# Mutating an antibody Fv against a Hymenobacter DUF4168 domain-containing protein

Target: MKAKSYILLAVFALFSTTSVMAGGPGDSPLATRAKTMTQQIAAKTHLNEGQYLKVKQLNLQMLTAVETLKKQRNMDTEAVDKQMAEIQDHYEWDLAAILWPRQMVAYREAKASMTAVNLR

Starting Fv, with each chain numbered sequentially: VH: EVQLVESGGGLVQPGGSLRLSCAASGYTISDYWMNWVRQAPGKGLEWVGDIDPYDGKINYNQNFKDRFTISRDKSKNTAYLQMNSLRAEDTAVYYCARENFLGDDGEGSHYWGQGTLVTVSS VL: DIQMTQSPSSLSASVGDRVTITCRASESVSGLLFNYLNWFQQKPGKAPKLLIYSASNLQSGVPSRFSGSGSGTDFTLTISSLQPEDFATYYCHQLYSTPRAFGQGTKVEIK

Predicted complex (target, then binder):
Amino acid sequence: MKAKSYILLAVFALFSTTSVMAGGPGDSPLATRAKTMTQQIAAKTHLNEGQYLKVKQLNLQMLTAVETLKKQRNMDTEAVDKQMAEIQDHYEWDLAAILWPRQMVAYREAKASMTAVNLR
Amino acid sequence: EVQLVESGGGLVQPGGSLRLSCAASGYTISDYWMNWVRQAPGKGLEWVGDIDPYDGKINYNQNFKDRFTISRDKSKNTAYLQMNSLRAEDTAVYYCARENFLGDDGEGSHYWGQGTLVTVSS
Amino acid sequence: DIQMTQSPSSLSASVGDRVTITCRASESVSGLLFNYLNWFQQKPGKAPKLLIYSASNLQSGVPSRFSGSGSGTDFTLTISSLQPEDFATYYCHQLYSTPRAFGQGTKVEIK
Repeated sequence: MKAKSYILLAVFALFSTTSVMAGGPGDSPLATRAKTMTQQIAAKTHLNEGQYLKVKQLNLQMLTAVETLKKQRNMDTEAVDKQMAEIQDHYEWDLAAILWPRQMVAYREAKASMTAVNLR
Repeated sequence: EVQLVESGGGLVQPGGSLRLSCAASGYTISDYWMNWVRQAPGKGLEWVGDIDPYDGKINYNQNFKDRFTISRDKSKNTAYLQMNSLRAEDTAVYYCARENFLGDDGEGSHYWGQGTLVTVSS
Repeated sequence: DIQMTQSPSSLSASVGDRVTITCRASESVSGLLFNYLNWFQQKPGKAPKLLIYSASNLQSGVPSRFSGSGSGTDFTLTISSLQPEDFATYYCHQLYSTPRAFGQGTKVEIK
């Protein structure tokens, strides 16, 4: 659980820092970030068109859940950390359902490489 | 076309052993979850165990972990269920199944063999 | 481990009846986008056949009288107008976590 929480933050940081650059006219900020995250995942995993659309929907839903959690003011830090970890677990379950096993390996290797960089 | 063919079932005495095979065609078995599921006569479906395609890790129903061993041979595109110390309550039809949540087309993905009967009887 | 409980265990119905079968998971089987709950039909001597995936999506080739609903821990399979070929045993099945699990089954019999 603790390692997953750090992996989630590292993945979000990588994709979040690039999401602002790809926004189109009329897209919400979360939709723009979701699109950018999807493009980065597609580059690592070689998504087909059906997978791409589902991953984009999943990314938007994950970012929306994170924003909703950030707006809750009645939770302490430990409770927020637990809910963030749950969001990451659910995200990775759904992502594994969309990706082929070989694509999921590529995703996890990319995520693990980014985590190693962040720890150093 | 995806096909799964079980073999190796038959009559065996209590305490005996059998190895079941699940020959897969139309796909590469190491790319997808492979499950063993059994059904005793007149009873429901019981999950026996699976092979995780990511790392090859084997997960077992705790009721069988000491007696049953799941494996695969990638060169033969075949999964195996080794059953030891068999008991009368192990009498069942044994299925192998490729049990992925979604298939390549984004719809449900579930392929079953026709099953192989194991009868444990004196 | 996630326990799957179906209700009822059996039912008797006539052709044309509306049939409802429920399935409860001891823990949530839902992610952010998907429900990891499938429904299967099994006839005697045959392997199970997938009817519904992700709680509510009809598998190709399955008649539209079958439908599914629910999320989290509570799920329902509905047959809107029972046909002679629908007399079978129905199973819910969770694919959320290992160990995987089936419900005990619901036998639908001719009244």

Every structure and binding outcome here is a computed prediction, and nothing has been measured.

## Heavy Y54L + L102F

How would this variant's affinity compare with the starting design's?

Prediction: Higher. In CDR-H2, Tyr54 only grazes target Val105 and Arg108, whereas Leu54 rests against target Pro101. In CDR-H3, Leu102 skims target Ala97, while the broader Phe102 reaches target Lys54 and Ile98. Heavy Gly106 also gains a backbone hydrogen bond to that lysine. Better nonpolar contact at either site may explain the gain. This variant becomes the running best.

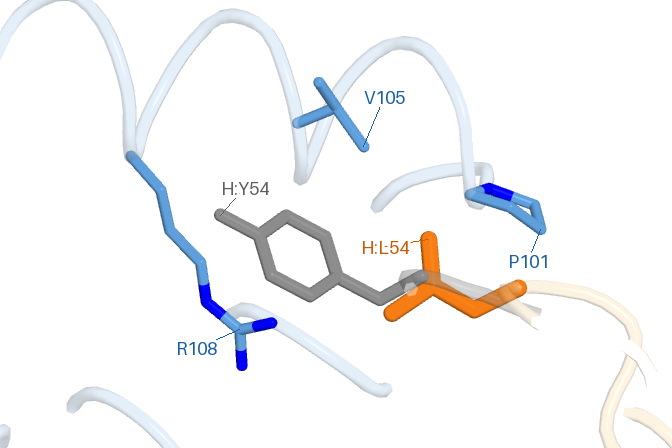
Heavy Y54L near target Pro101, Val105 and Arg108, with the old side chain gray, the new one orange and target residues blue. Throughout, dashed lines are the polar contacts of just the one model drawn; the text goes by what most predictions agree on, which may be fewer bonds.

## Heavy D31E + P53A

Is binding better after these mutations?

Prediction: No, it is far worse. Heavy Asp31, in CDR-H1, forms a salt bridge with target Arg102. The longer glutamate keeps the charge but loses the bridge. Heavy Ala53 still meets target Pro101, though it lacks proline's rigidity, and the pose shifts.

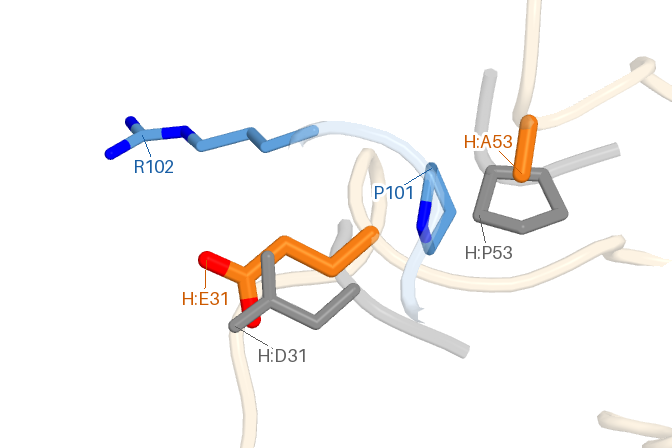
Heavy D31E + P53A with target Pro101 and Arg102.

## Light L32H + F34Y

Would these mutations disrupt binding?

Prediction: Yes, severely. In CDR-L1, Leu32 nestles among target Leu58, Met62, His90 and Tyr91, while Phe34 lies against target Asp94 and Ile98. The variant cannot be placed reliably. Both replacements add polar groups, which may suit these largely nonpolar surroundings poorly.

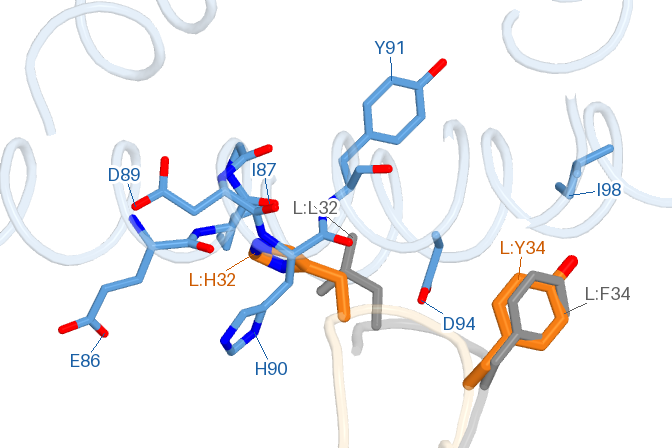
Light L32H + F34Y overlaid on the earlier pose, near target His90, Tyr91, Asp94 and Ile98.

## Light L32F + L33Y

Imagine the running best with these mutations. How would its affinity compare?

Prediction: Much lower. Light Leu33 touches target Gln57 and Leu58, and both leucines hydrogen-bond to target Asp94 through their backbones. With aromatic rings here, the pose becomes uncertain. Phenylalanine is still nonpolar, so shape may matter as well as polarity.

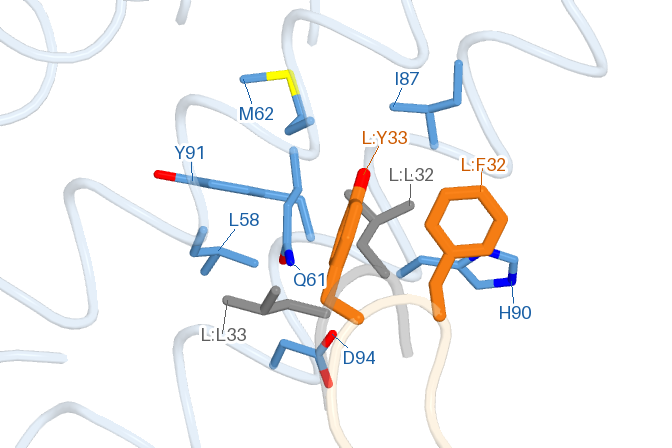
Light L32F + L33Y near target Leu58, Gln61, Met62, His90 and Tyr91.

## Heavy F101G + light L32N

Does this pair improve binding?

Prediction: No, binding is far weaker, with no dependable pose. Glycine removes the CDR-H3 ring that covers target Ala97, and asparagine brings a polar amide to light Leu32's site beside target Leu58 and Met62. Either loss of hydrophobic contact could be responsible.

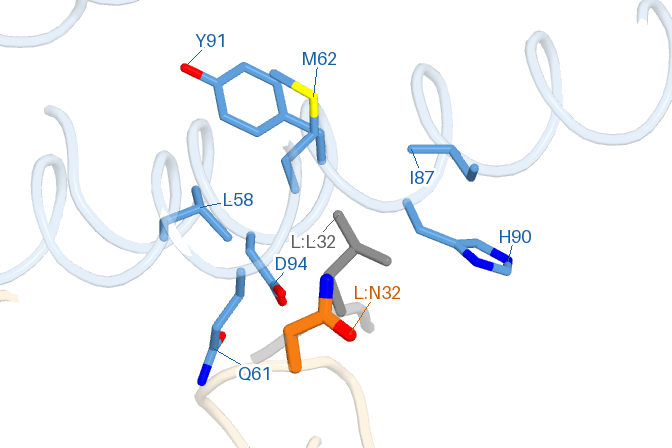
Light L32N among target Leu58, Met62, His90 and Tyr91.

## Heavy F102Y + light S30T

Would this pair disrupt binding?

Prediction: Yes, badly. Heavy Phe102 sits against target Lys54 and Ile98, but tyrosine only brushes target Lys54 and Ala97, and heavy Gly106 loses its hydrogen bond. Light position 30 stays at the fringe of target His90 as either residue. The added hydroxyl is therefore the likelier cause, though it is not tested alone.

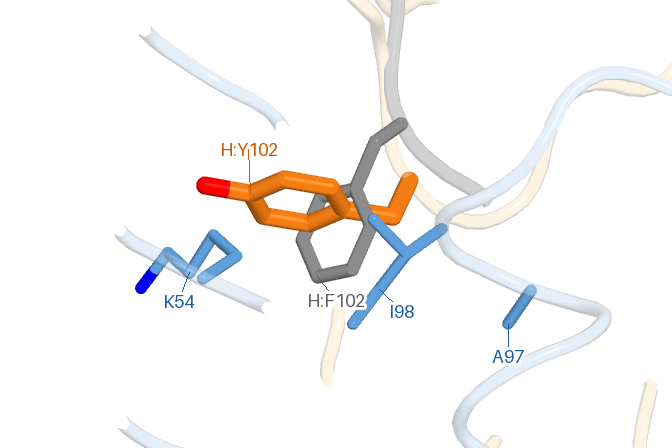
Heavy F102Y with target Lys54, Ala97 and Ile98.

## Heavy F101I + light L33P

How would affinity compare with the running best?

Prediction: Much lower, and the pose is unresolved. Isoleucine replaces the flat heavy-chain ring over target Ala97 with a branched side chain. Proline restricts CDR-L1 and has no backbone NH, so it may break light Leu33's hydrogen bond to target Asp94.

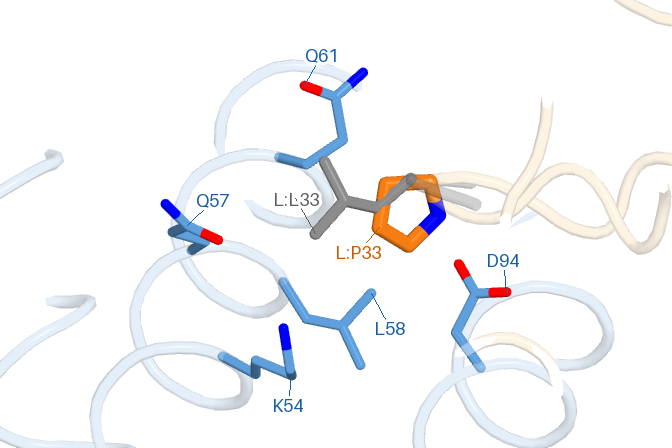
Light L33P overlaid on the earlier pose, near target Gln57, Leu58 and Asp94.

## Heavy F101M + light S30G

Is binding better with these mutations?

Prediction: Not better, but about the same, so the running best stays. Heavy Met101 meets target Ala97 more lightly than phenylalanine does, and heavy Phe102 loses target Ile98. Light Gly30, like serine, hardly reaches target His90. Heavy position 101 apparently tolerates a flexible nonpolar substitute.

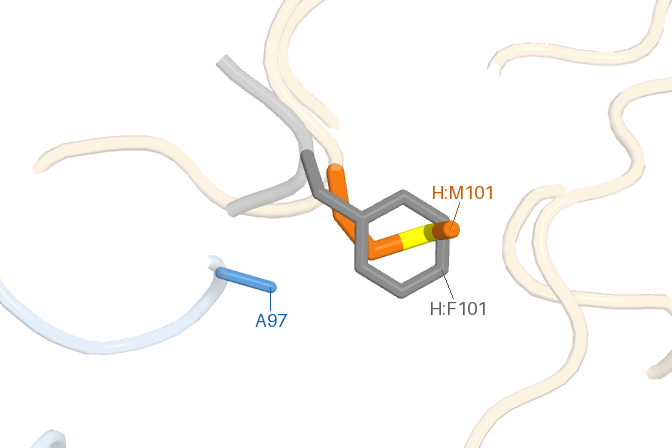
Heavy F101M beside target Ala97.

## Light S30Q + G31A

Would these mutations disrupt binding?

Prediction: No, they enhance it. Light Gly31 only skims target His90 and Asp94, whereas alanine's methyl group settles against target His90 and Trp93. Light Gln30 makes no lasting contact. Nearby, light Leu32 gains contact with target Gln61, and light Phe34 gains a backbone hydrogen bond to target Asp94. The methyl plausibly fills a small gap, although the mutations are not separated. Both carry into the new running best.

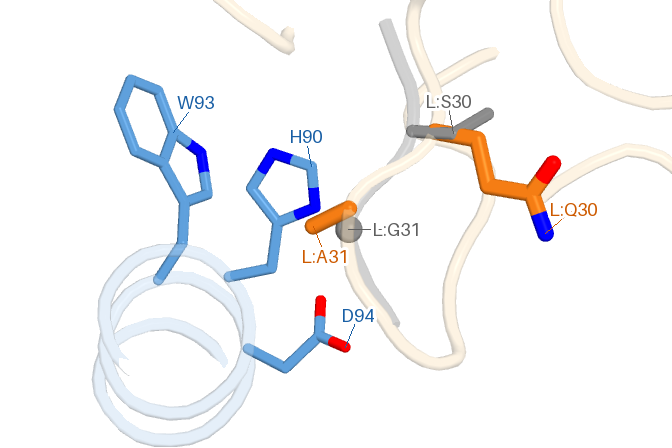
Light S30Q + G31A with target His90, Trp93 and Asp94.

## Light L33I + F34W

Picture the running best with this pair. How would its affinity compare?

Prediction: Much lower, with no trustworthy pose. Light Leu33 lies along target Gln57, Leu58 and Gln61, and light Phe34 against target Asp94 and Ile98. Isoleucine branches closer to the backbone and tryptophan is larger, so even these hydrophobic replacements may upset a close fit.

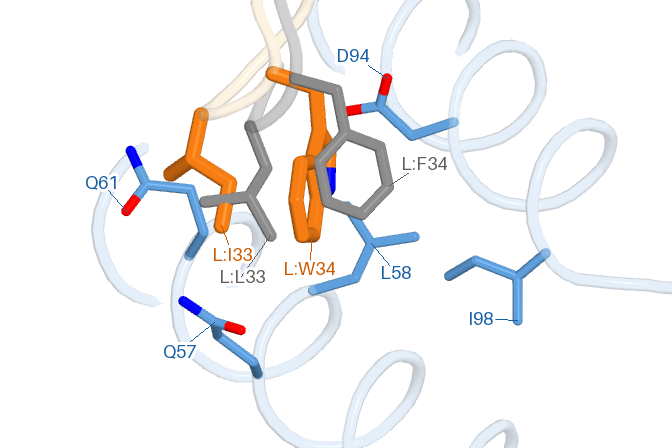
Light L33I + F34W overlaid on the earlier pose, near target Gln57, Leu58, Asp94 and Ile98.

## Light A31D + Y36E

Is binding better after these mutations?

Prediction: No, it is far worse, and the pose is uncertain. Light Tyr36 contacts target Trp93 and Ala97, hydrogen-bonding to the tryptophan's backbone and to target Asp94. The mutations remove this ring and the light Ala31 contact surface, and introduce negative charges that the aspartate probably repels.

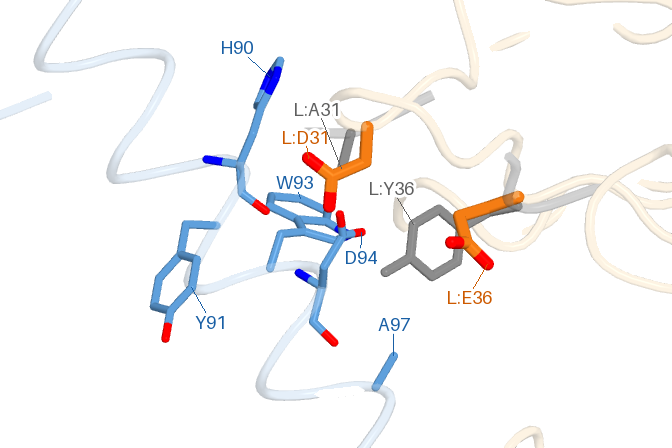
Light A31D + Y36E overlaid on the earlier pose, near target His90, Trp93, Asp94 and Ala97.

## Heavy L54A + F102L

Would this pair disrupt binding?

Prediction: Yes, binding weakens. Heavy Ala54 scarcely reaches target Pro101, which leucine covers. Heavy Leu102 keeps phenylalanine's partners, target Lys54, Ala97 and Ile98, but the heavy Gly106 hydrogen bond and some CDR-L1 contacts disappear. Smaller side chains probably fill the interface less well.

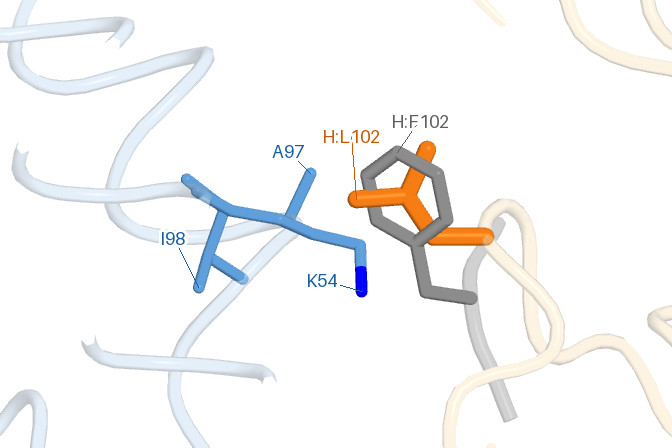
Heavy F102L with target Lys54, Ala97 and Ile98.

## Heavy Y32N + P53R

How would this variant's affinity compare with the running best?

Prediction: Lower. Heavy Tyr32 grazes target Trp100, while asparagine holds no contact. Heavy Arg53 meets target Trp93 and Ala97 and hydrogen-bonds to the tryptophan's backbone. However, heavy positions 53 and 54 both leave target Pro101, and the new contacts apparently do not compensate.

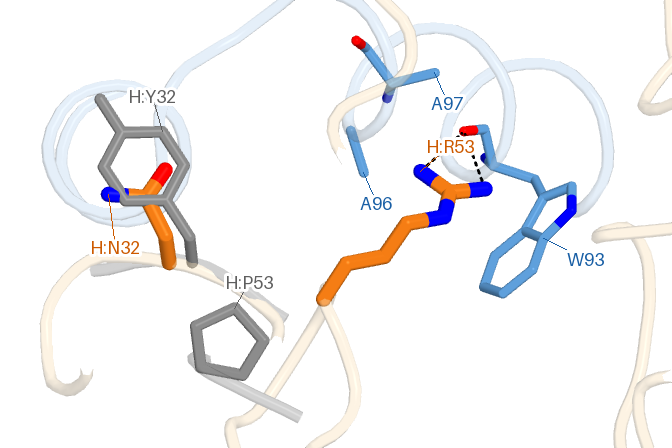
Heavy Y32N + P53R with the old binder overlaid on the new pose, near target Trp93, Ala96 and Ala97.

## Light F34N + Y36K

Does binding improve with this pair?

Prediction: No, it falls sharply, and no reliable pose emerges. Lysine might pair with target Asp94, but the variant loses the aromatic rings that cover target Trp93, Ala97 and Ile98. A complementary charge seems insufficient to replace them.

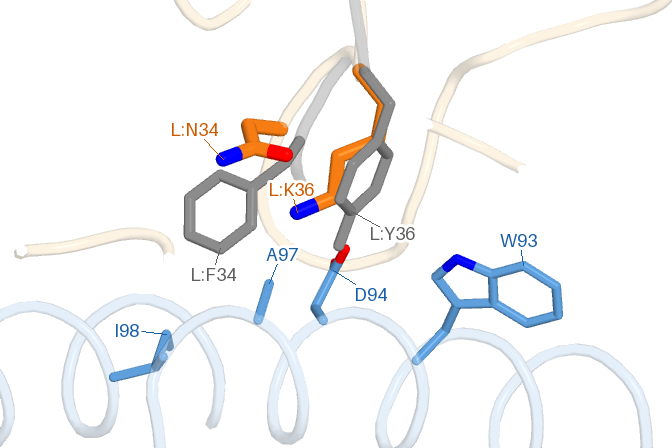
Light F34N + Y36K overlaid on the earlier pose, near target Trp93, Asp94, Ala97 and Ile98.

## Heavy G106R + light L32Y

Would these mutations disrupt binding?

Prediction: Yes, severely, leaving the pose undetermined. Arginine adds bulk and positive charge where heavy Gly106's backbone bonds to target Lys54, itself positive. Tyrosine may crowd light Leu32's site between target Leu58, Met62 and His90. Either could account for the drop.

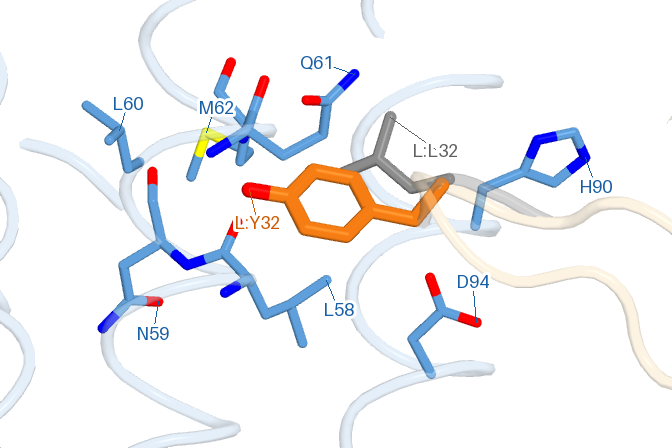
Light L32Y overlaid on the earlier pose, near target Leu58, Gln61, Met62 and His90.

## Light Q30S + L95Y

Imagine adding this pair to the running best. How would affinity compare?

Prediction: Higher. Restoring light Ser30 brings back only a glancing contact with target His90, and position 95 in CDR-L3 has no consistent target contact as leucine or tyrosine. Elsewhere, heavy Asp31 and Tyr32 engage target Trp100, and heavy Leu54 reaches target Met104, while the heavy Gly106 bond and a few other contacts vanish. The mutated residues' own contacts do not explain the gain. This variant becomes the running best.

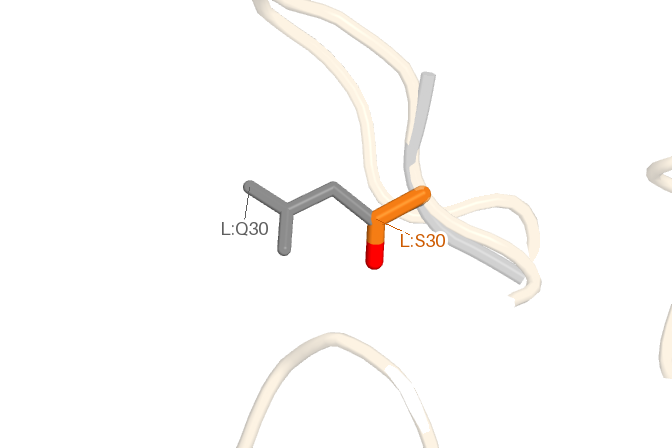
Light Q30S, with no target residue close enough to draw.

## Heavy P53E + light A31S

Is binding better after these mutations?

Prediction: No, it is far worse. Heavy Glu53 loses proline's contact with target Pro101. Light Ser31 keeps alanine's contact with target His90 and adds hydrogen bonds to its backbone and to target Asp94. Losing heavy Pro53 may outweigh those bonds, though serine could carry its own cost.

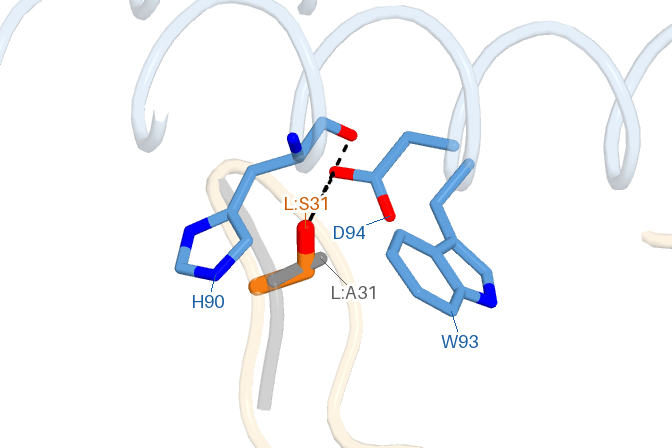
Light A31S with target His90, Trp93 and Asp94.

## What this target wants from a binder

The best design carries heavy Y54L + L102F and light G31A + L95Y. Its modelled interface is confident, and it is predicted to bind far better than the start.

Final sequence: VH: EVQLVESGGGLVQPGGSLRLSCAASGYTISDYWMNWVRQAPGKGLEWVGDIDPLDGKINYNQNFKDRFTISRDKSKNTAYLQMNSLRAEDTAVYYCARENFFGDDGEGSHYWGQGTLVTVSS VL: DIQMTQSPSSLSASVGDRVTITCRASESVSALLFNYLNWFQQKPGKAPKLLIYSASNLQSGVPSRFSGSGSGTDFTLTISSLQPEDFATYYCHQYYSTPRAFGQGTKVEIK

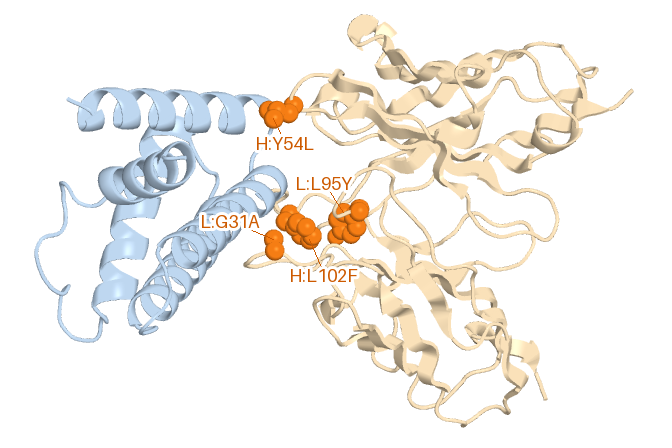
The final complex, with the target pale blue, the binder pale orange and side chains that differ from the start as orange spheres.

The predictions favor a closely fitted, mostly nonpolar CDR-L1 against the target's helices. Light Leu32 and Leu33 cover the area around target Leu58, while light Phe34 and Tyr36 supply rings over target Trp93, Ala97 and Ile98. Hydrogen bonds from the loop's backbone and light Tyr36 satisfy target Asp94. Small, nonpolar alanine is favored at light 31, and light 30 is more permissive.

On the heavy chain, they favor Pro53 and Leu54 against target Pro101, phenylalanine at 102 beside target Lys54 and Ala97, and a sizeable nonpolar residue at 101. Heavy Asp31, Tyr32 and Asp104 meet target Trp100.

The predictions argue against replacing light 32, 33, 34 or 36, adding negative charge near target Asp94, or giving up heavy Pro53, even for new hydrogen bonds. Because all mutations come in pairs, these preferences for individual positions remain inferences.